# Fitting a minibinder to a Pandoravirus hydrolase-like protein

A surface that mixes greasy side chains, charged groups and exposed backbone poses a chemical problem: a binder must cover the nonpolar parts while compensating the polar groups for the water they lose. Here such a surface belonged to the Pandoravirus "Hydrolase 3 incomplete domain containing protein", possibly represented by just one domain. The binder had 71 residues.

Target sequence: MNDMETSPHSYPASLVVVFDLDDTLVRYTKRGAKVPRETWHALRRLHENGVQLYVVSYNPAAPFLVAQLGLSKYIDYIVTGVPPRTNLLDVLTTRVDLPPWFLYIDDRADNIKEIEAQWTEAECALVGPETTVSCQFIVEIILGS

Starting binder: DDFDIDVEQDPDDPNRYLLTVQDEDGNTYQYRFVYDDDDDPDPDLPLGARQSYDEEHNVYIYRFIYDDDDQ

Backbone model:
């Protein structure tokens, strides 16, 4: 009876999640960049449930890191470029229909402030250094909205 | 114009790799990355990526390719 396993009714219809990459999906340790196991599983479960996943990043190597770290089959588009953060999302909207309500996840409060100013219905969540993007993290954002 | 990519396994740490990316201007970006012993992500690498460039905003857009029917 304990099924935290995803099903279509566990997520809002047409859910879209936009992530920053560095210090959000990827952690930089002394050994190197890594994707926490819980984050990998979260992206996989979201993808399996038809959730559209996008990455926006100032890191020019973002697509290559995403591919090498095993995340590329879950990510529908990656946008890289220069600040401000809204510049990246503006360009993303030229490729996809971004619904008024979507999740935006980032480790930087200033990025979140920029997004909230322009996409007023977006649900933004801050990922602190002691937090991991996990299935539970995503569910808590959805349930708290 | 595509990026040149190289991935090299660390000779002293078999779970650590070095990603080297060279852009069309010759700039080089290097990132060490690791897989955990207990984590087994499915790295099912794409065949490639379609890159678009928005010149007005100086922004790149990437979409991965997994089906070679879309050559």
């Amino acid at each position: 009876m304990n099924d935290m396993e995803t099903s279509p009714h566990s997520y809002p219809a047409s859910l879209v999640v936009v992530f920053d990459l560095d210090d959000t999906l990827v952690r930089y340790t002394k050994r190197g960049a890594k994707v926490p196991r819980e984050t990998w599983h979260a992206l996989r479960r979201l993808h399996e449930n038809g959730v559209q996943l996008y990455v926006v990043s100032y890191n020019p190597a973002a697509p290559f890191l995403v591919a090498q770290l095993g995340l590329s089959k879950y990510i529908d588009y990656i946008v890289t470029g220069v600040p401000p953060r809204t510049n990246l999302l503006d360009v993303l909207t030229t490729r996809v229909d971004l619904p008024p309500w979507f999740l935006y996840i980032d480790d930087r409060a200033d990025n979140i402030k920029e997004i909230e100013a322009q996409w007023t219905e977006a649900e933004c969540a801050l990922v602190g250094p002691e937090t991991t993007v996990s299935c539970q993290f995503i569910v808590e954002i959805i349930l708290g909205s | 114009d595509d990026f040149d990519i190289d991935v090299e396994q660390d000779p002293d740490d078999p779970n650590r790799y070095l990603l080297t990316v060279q852009d069309e201007d010759g700039n080089t970006y290097q990132y060490r990355f690791v897989y955990d012993d207990d984590d087994d992500p499915d790295p099912d690498l794409p065949l490639g990526a379609r890159q678009s460039y928005d010149e007005e905003h100086n922004v790149y857009i990437y979409r991965f390719i997994y089906d070679d029917d879309d050559q």

All structures and effects below were computed, with each outcome drawn from an assessment of the predicted interface and none from experiment. Each variant was built on, and compared with, the best design so far, called the current lead.

## 1. D54L/Y60V

D54L/Y60V was predicted to destabilize the complex greatly. In the starting binder, D54 on strand 4 lay against target V91, and Y60 on strand 5 formed a backbone hydrogen bond with target T80. The variant could not be placed reliably on the target, so its contacts offered no explanation, and neither substitution could be blamed individually.

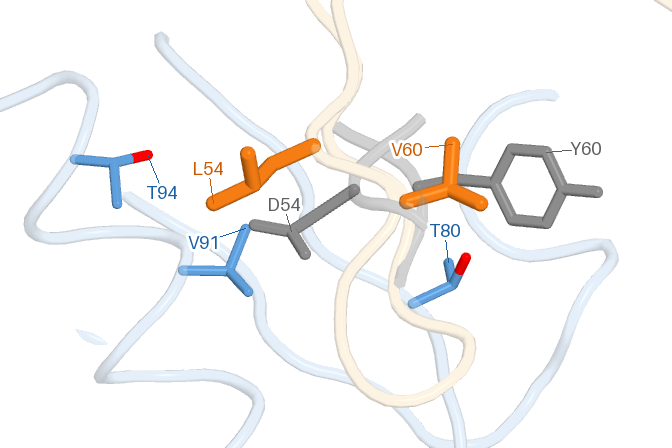
D54L/Y60V is shown near target T80, V91 and T94, with old side chains in gray, new ones in orange and target residues in blue. Only one of the repeated predictions is pictured each time, with dashes for its possible hydrogen bonds; the text follows the consensus of the predictions, so the two can differ.

## 2. F64Y

With F64Y, the modelled interaction got stronger. The binder's phenylalanine, on strand 5, had nestled among target P63, V66, A67, S72 and I78. Tyrosine kept these neighbors except A67 and added a hydrogen bond to the backbone of target P63. Its hydroxyl probably helped by finding a polar partner while the ring stayed in nonpolar surroundings. This variant became the current lead.

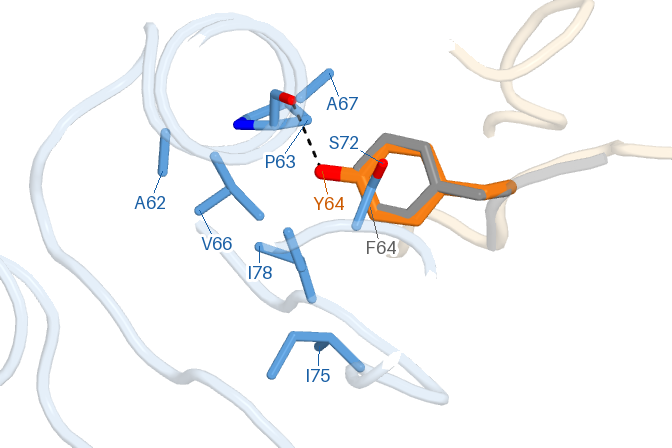
F64Y is shown among target P63, V66, A67, S72 and I78.

## 3. R63K/Y64R

R63K/Y64R was predicted to be deleterious. Lysine at binder position 63 touched target Y77, as arginine had. The new R64, however, left the pocket around target P63 for K73, I75 and D76, forming a salt bridge and a backbone hydrogen bond with D76. Binder Y66 also lost hold of target S72. The new bonds seemingly could not repay an emptied pocket, although R63K may have contributed.

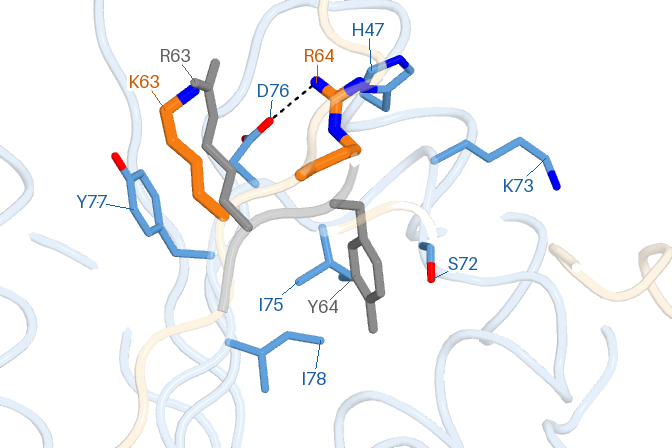
R63K/Y64R is shown beside target K73, I75, D76 and Y77.

## 4. I61E

The modelled interaction got weaker with I61E. On binder strand 5, isoleucine had rested against target Y77, V79, V91 and R95. Glutamate lost V79 but gained a hydrogen bond to Y77 and a salt bridge with R95. Removing water from a carboxylate is costly, and in this partly nonpolar site the cost plausibly exceeded the return.

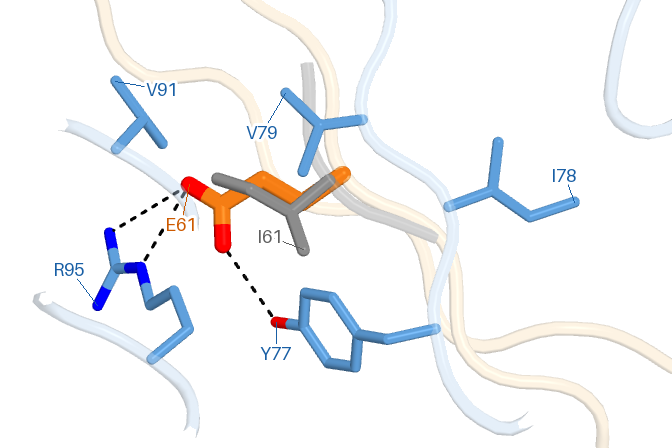
I61E is shown with target Y77, V79, V91 and R95.

## 5. R16Y/R63E

R16Y/R63E was predicted to be strongly deleterious. Binder R16, on strand 2, had hydrogen-bonded to the backbone of target R31. Tyrosine still bonded to that residue, but no longer to its backbone, and binder V34 lost contact with target R31 and K34. Binder E63 still touched target Y77. A loosened grip around R31 was one possible cause, though the charge reversal at position 63 could not be excluded.

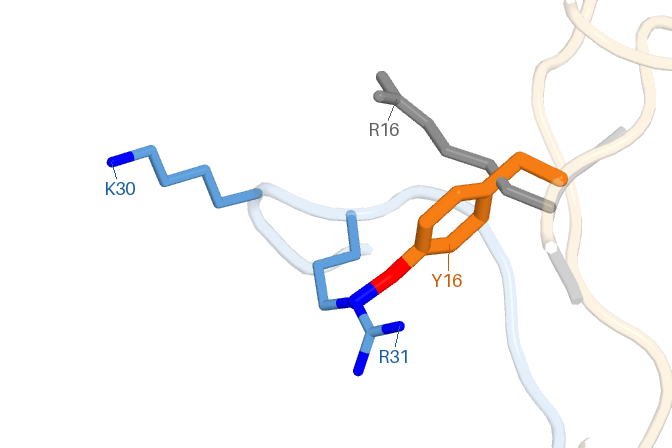
R16Y is shown next to target K30 and R31.

## 6. E24P/A49I

E24P/A49I was predicted to stabilize the complex. Binder position 24, in a loop, made no lasting target contact before or after. On strand 4, isoleucine reached target F64, which alanine had not. Binder V21 also gained target A61 and binder D36 paired with target R31, while binder P46 left target A67. Better cover for the aromatic ring was a plausible cause, but proline may have helped by stiffening its loop. Both substitutions entered the current lead.

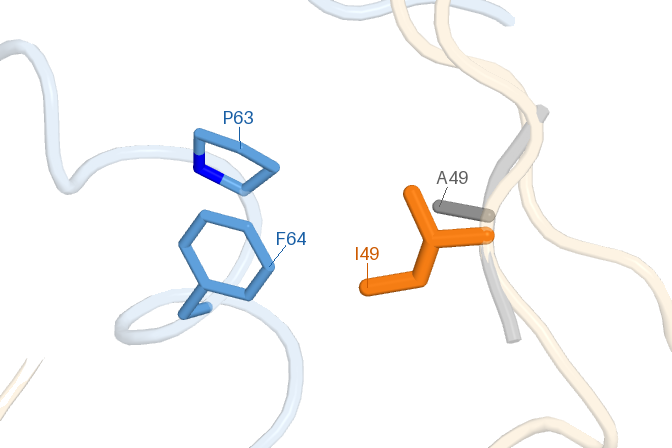
A49I is shown beside target P63 and F64.

## 7. Y60F

Y60F was predicted to be neutral. Binder position 60 met target T80 through a backbone hydrogen bond, which phenylalanine preserved. The tyrosine hydroxyl therefore appeared dispensable, and new contacts from binder P41 and P46 to target W40 and A67 brought no net benefit. The current lead kept Y60.

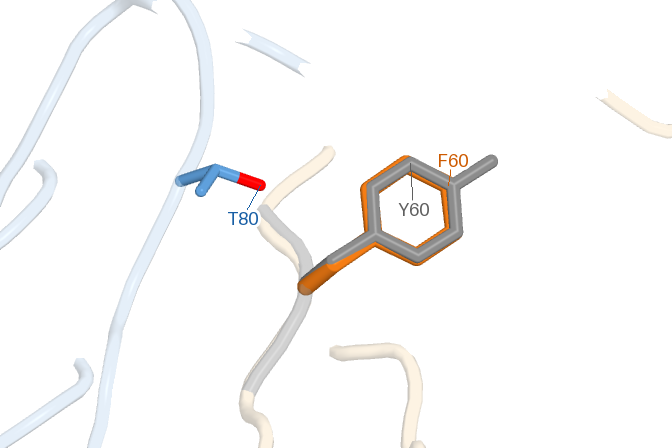
Y60F is shown alongside target T80.

## 8. Y35F/Y64D

For Y35F/Y64D, the modelled interaction got much weaker, and no trustworthy binding arrangement emerged. In the current lead, binder loop residue Y35 hydrogen-bonded to the backbone of target Q68, and binder Y64 filled the pocket by target P63. Phenylalanine lacks the hydroxyl, while aspartate is short and charged, so either substitution could have done the damage.

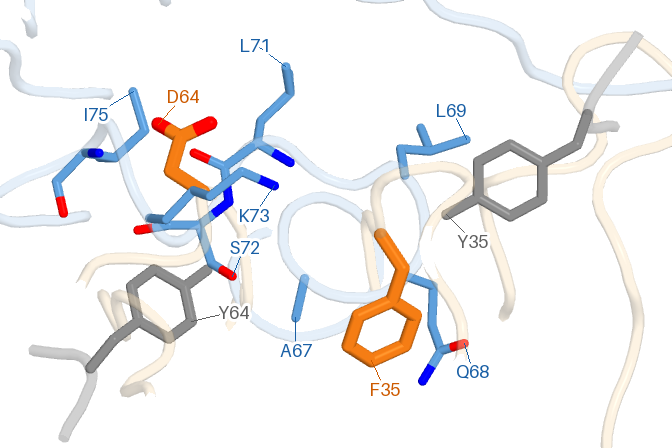
Y35F/Y64D is shown near target Q68, L69, S72 and I75, with the variant laid onto the earlier design's pose.

## 9. S52D/V59Q/Y62L

S52D/V59Q/Y62L was predicted to destabilize the complex severely. Binder S52 had hydrogen-bonded to target R95, and binder V59 had touched target L88 and V91. Binder Y62 had covered target P63, I78 and T80 while pairing with the I78 backbone. The variant's position on the target was too uncertain to interpret. A polar glutamine facing nonpolar residues and the loss of a ring were both suspects.

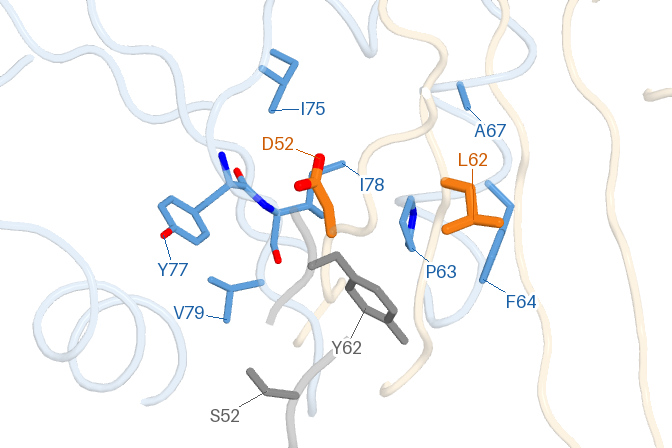
S52D and Y62L are shown near target P63, F64, Y77 and I78, with the variant laid onto the earlier design's pose.

## 10. F3M/R16F/R32L

A large deleterious effect was predicted for F3M/R16F/R32L. Binder M3 still touched target F64, and binder L32 kept the backbone bond to target A33 while adding contact with G32. Binder F16 lay against target R31 without arginine's hydrogen bond to its backbone, and binder D36 lost its salt bridge to R31. The resemblance to variant 5 suggested that R16 mattered, though neither variant changed it alone.

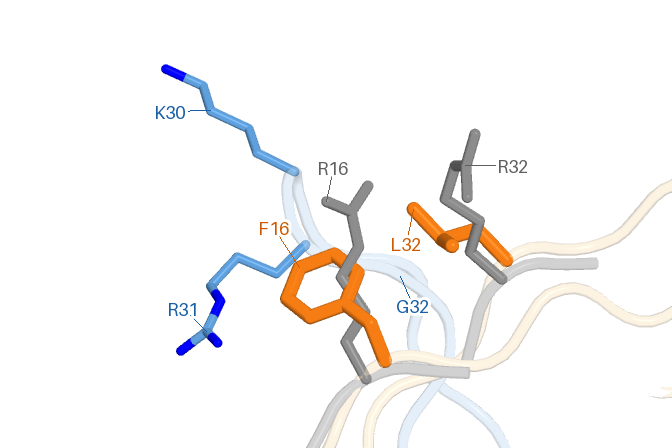
R16F and R32L are shown with target K30, R31 and G32.

## 11. F33L

F33L made the modelled interaction weaker. On binder strand 3, phenylalanine had spanned target A33, Q68 and L69, whereas leucine no longer reached A33. Nearby, binder D36 lost its salt bridge to target R31, and binder R16 came close to that residue's like charge. Binder D39 gained a salt bridge with target R37, apparently too little to compensate. The broad ring probably helped seat this strand.

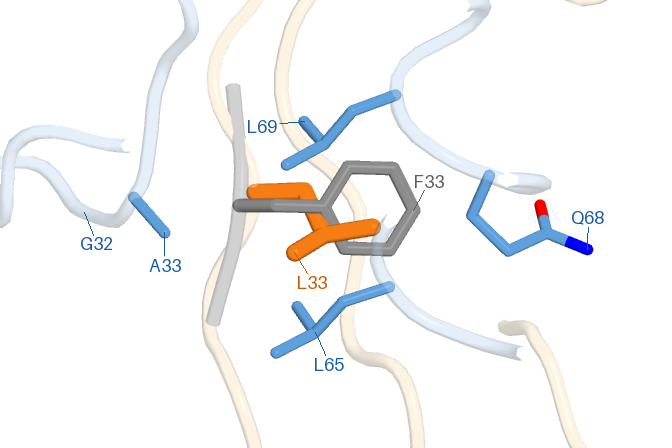
F33L is shown among target A33, L65, Q68 and L69.

## 12. I5Y/D40N/Y62H

I5Y/D40N/Y62H was predicted to be beneficial. Tyrosine on binder strand 1 touched target F64, as isoleucine had, and binder loop position 40 remained without a steady partner. Binder H62 preserved tyrosine's contacts with target P63, I78 and T80 and added a hydrogen bond to T80. Binder I49 also reached target P63. A ring able to both cover and hydrogen-bond seemed well suited here, but the credit could not be divided. All three substitutions were carried into the current lead.

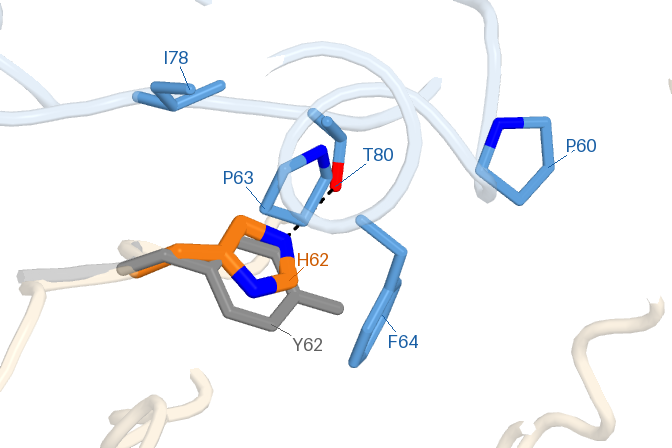
Y62H is shown with target P63, I78 and T80.

## 13. R32V/V59I/Y60F

R32V/V59I/Y60F left the modelled interaction essentially unchanged. Binder V32 and F60 retained the backbone bonds to target A33 and T80, as expected where the main chain does the bonding. Binder I59 added target N87 to valine's contacts with L88 and V91, but binder H57 lost its backbone hydrogen bond to N87. Gains and losses may have cancelled, and the current lead stood.

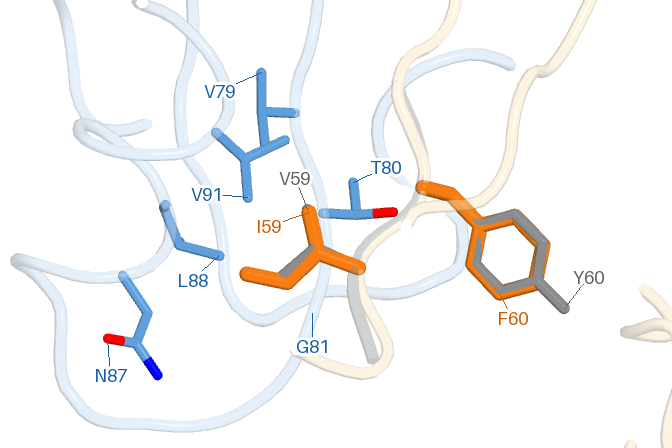
V59I and Y60F are shown near target T80, N87, L88 and V91.

## 14. H57R/I61L

The predicted effect of H57R/I61L was neutral. Arginine at binder loop position 57 gave up the backbone bond to target N87, stayed against N87 and V91, and reached D90. Binder L61 kept target Y77, V91 and R95 and regained V79, which isoleucine no longer touched in the current lead. Unlike glutamate, leucine preserved this position's nonpolar character, which probably explained the tolerance. Neither substitution was kept.

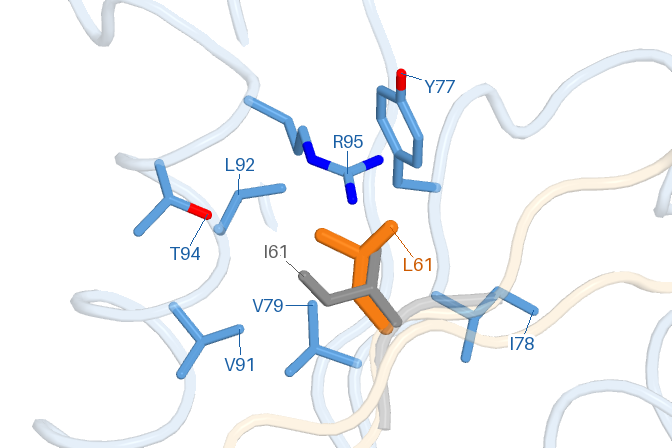
I61L is shown among target Y77, V79, V91 and R95.

## 15. Y35F/V59I

With Y35F/V59I, the modelled interaction got far weaker. Binder F35 lost the hydrogen bond to the backbone of target Q68 and touched target F64 instead. Binder R16 lost its bond to the target R31 backbone, and binder D36 its salt bridge to target K34. Binder I59 behaved as in variant 13, where it was tolerated. That comparison, together with variant 8, pointed to the missing Y35 hydroxyl as the likelier cause.

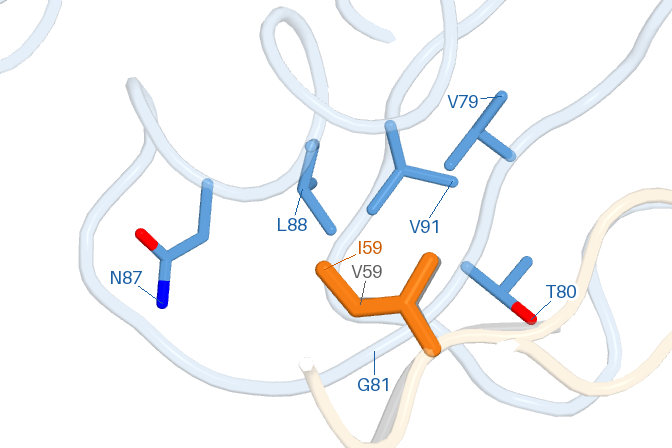
V59I is shown beside target N87, L88 and V91.

## 16. V59I/Y66F

V59I/Y66F was predicted to be neutral. Binder I59 again reached target N87 as binder H57 lost its bond there. Binder loop residue F66 stayed against target S72 and K73 but could not reproduce tyrosine's hydrogen bonds to them, while binder D44 gained a salt bridge with K73. This hydroxyl thus seemed expendable or readily compensated. The current lead was retained.

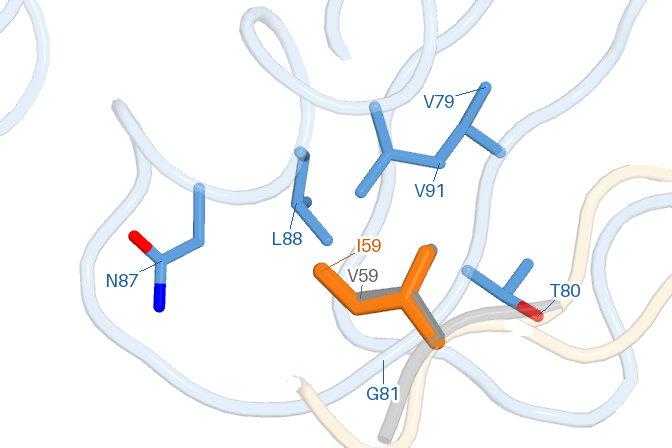
V59I is shown with target V79, N87, L88 and V91.

## The final design

Variant 12 was the best overall, carrying I5Y/E24P/D40N/A49I/Y62H/F64Y relative to the start. Its interface was modelled with confidence, and its predicted interaction was much stronger than that of the starting binder.

Final binder: DDFDYDVEQDPDDPNRYLLTVQDPDGNTYQYRFVYDDDDNPDPDLPLGIRQSYDEEHNVYIHRYIYDDDDQ

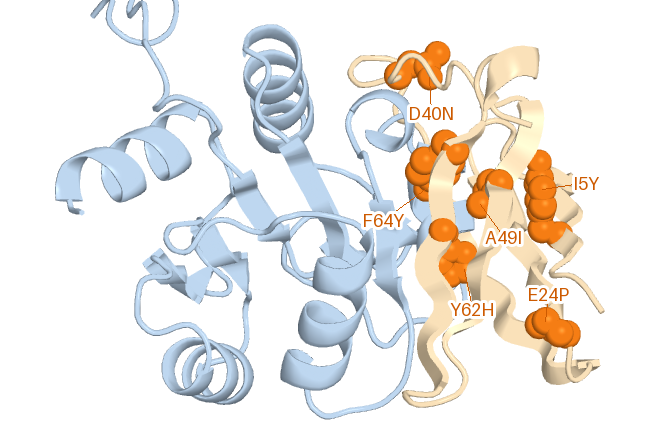
The final complex is shown with the target in pale blue, the binder in pale orange and the side chains that differ from the start as orange spheres.

## What the predictions favor at this site

The modelled interface rested on binder strands 3 and 5, which paired with the target backbone at A33, I78 and T80. Binder positions 32 and 60 bonded through their main chains and tolerated valine and phenylalanine, respectively, though valine at 60 appeared in a strongly deleterious pair.

The predictions favored rings that also hydrogen-bond. The clearest case was tyrosine at binder position 64, by target P63. Evidence from combined substitutions supported tyrosine at 35, bonded to target Q68, and histidine at 62, bonded to target T80. The hydroxyls at binder positions 60 and 66 seemed optional.

Nonpolar contact was favored elsewhere: phenylalanine at binder position 33, valine or isoleucine at 59, and isoleucine or leucine at 61. Cover for target F64 from binder positions such as 5 and 49 probably helped too.

The predictions argued against charge at binder positions 61 and 64, even when a salt bridge formed, and against leucine at 33. With less certainty, they also disfavored removing the Y35 hydroxyl or replacing binder R16 with an aromatic residue.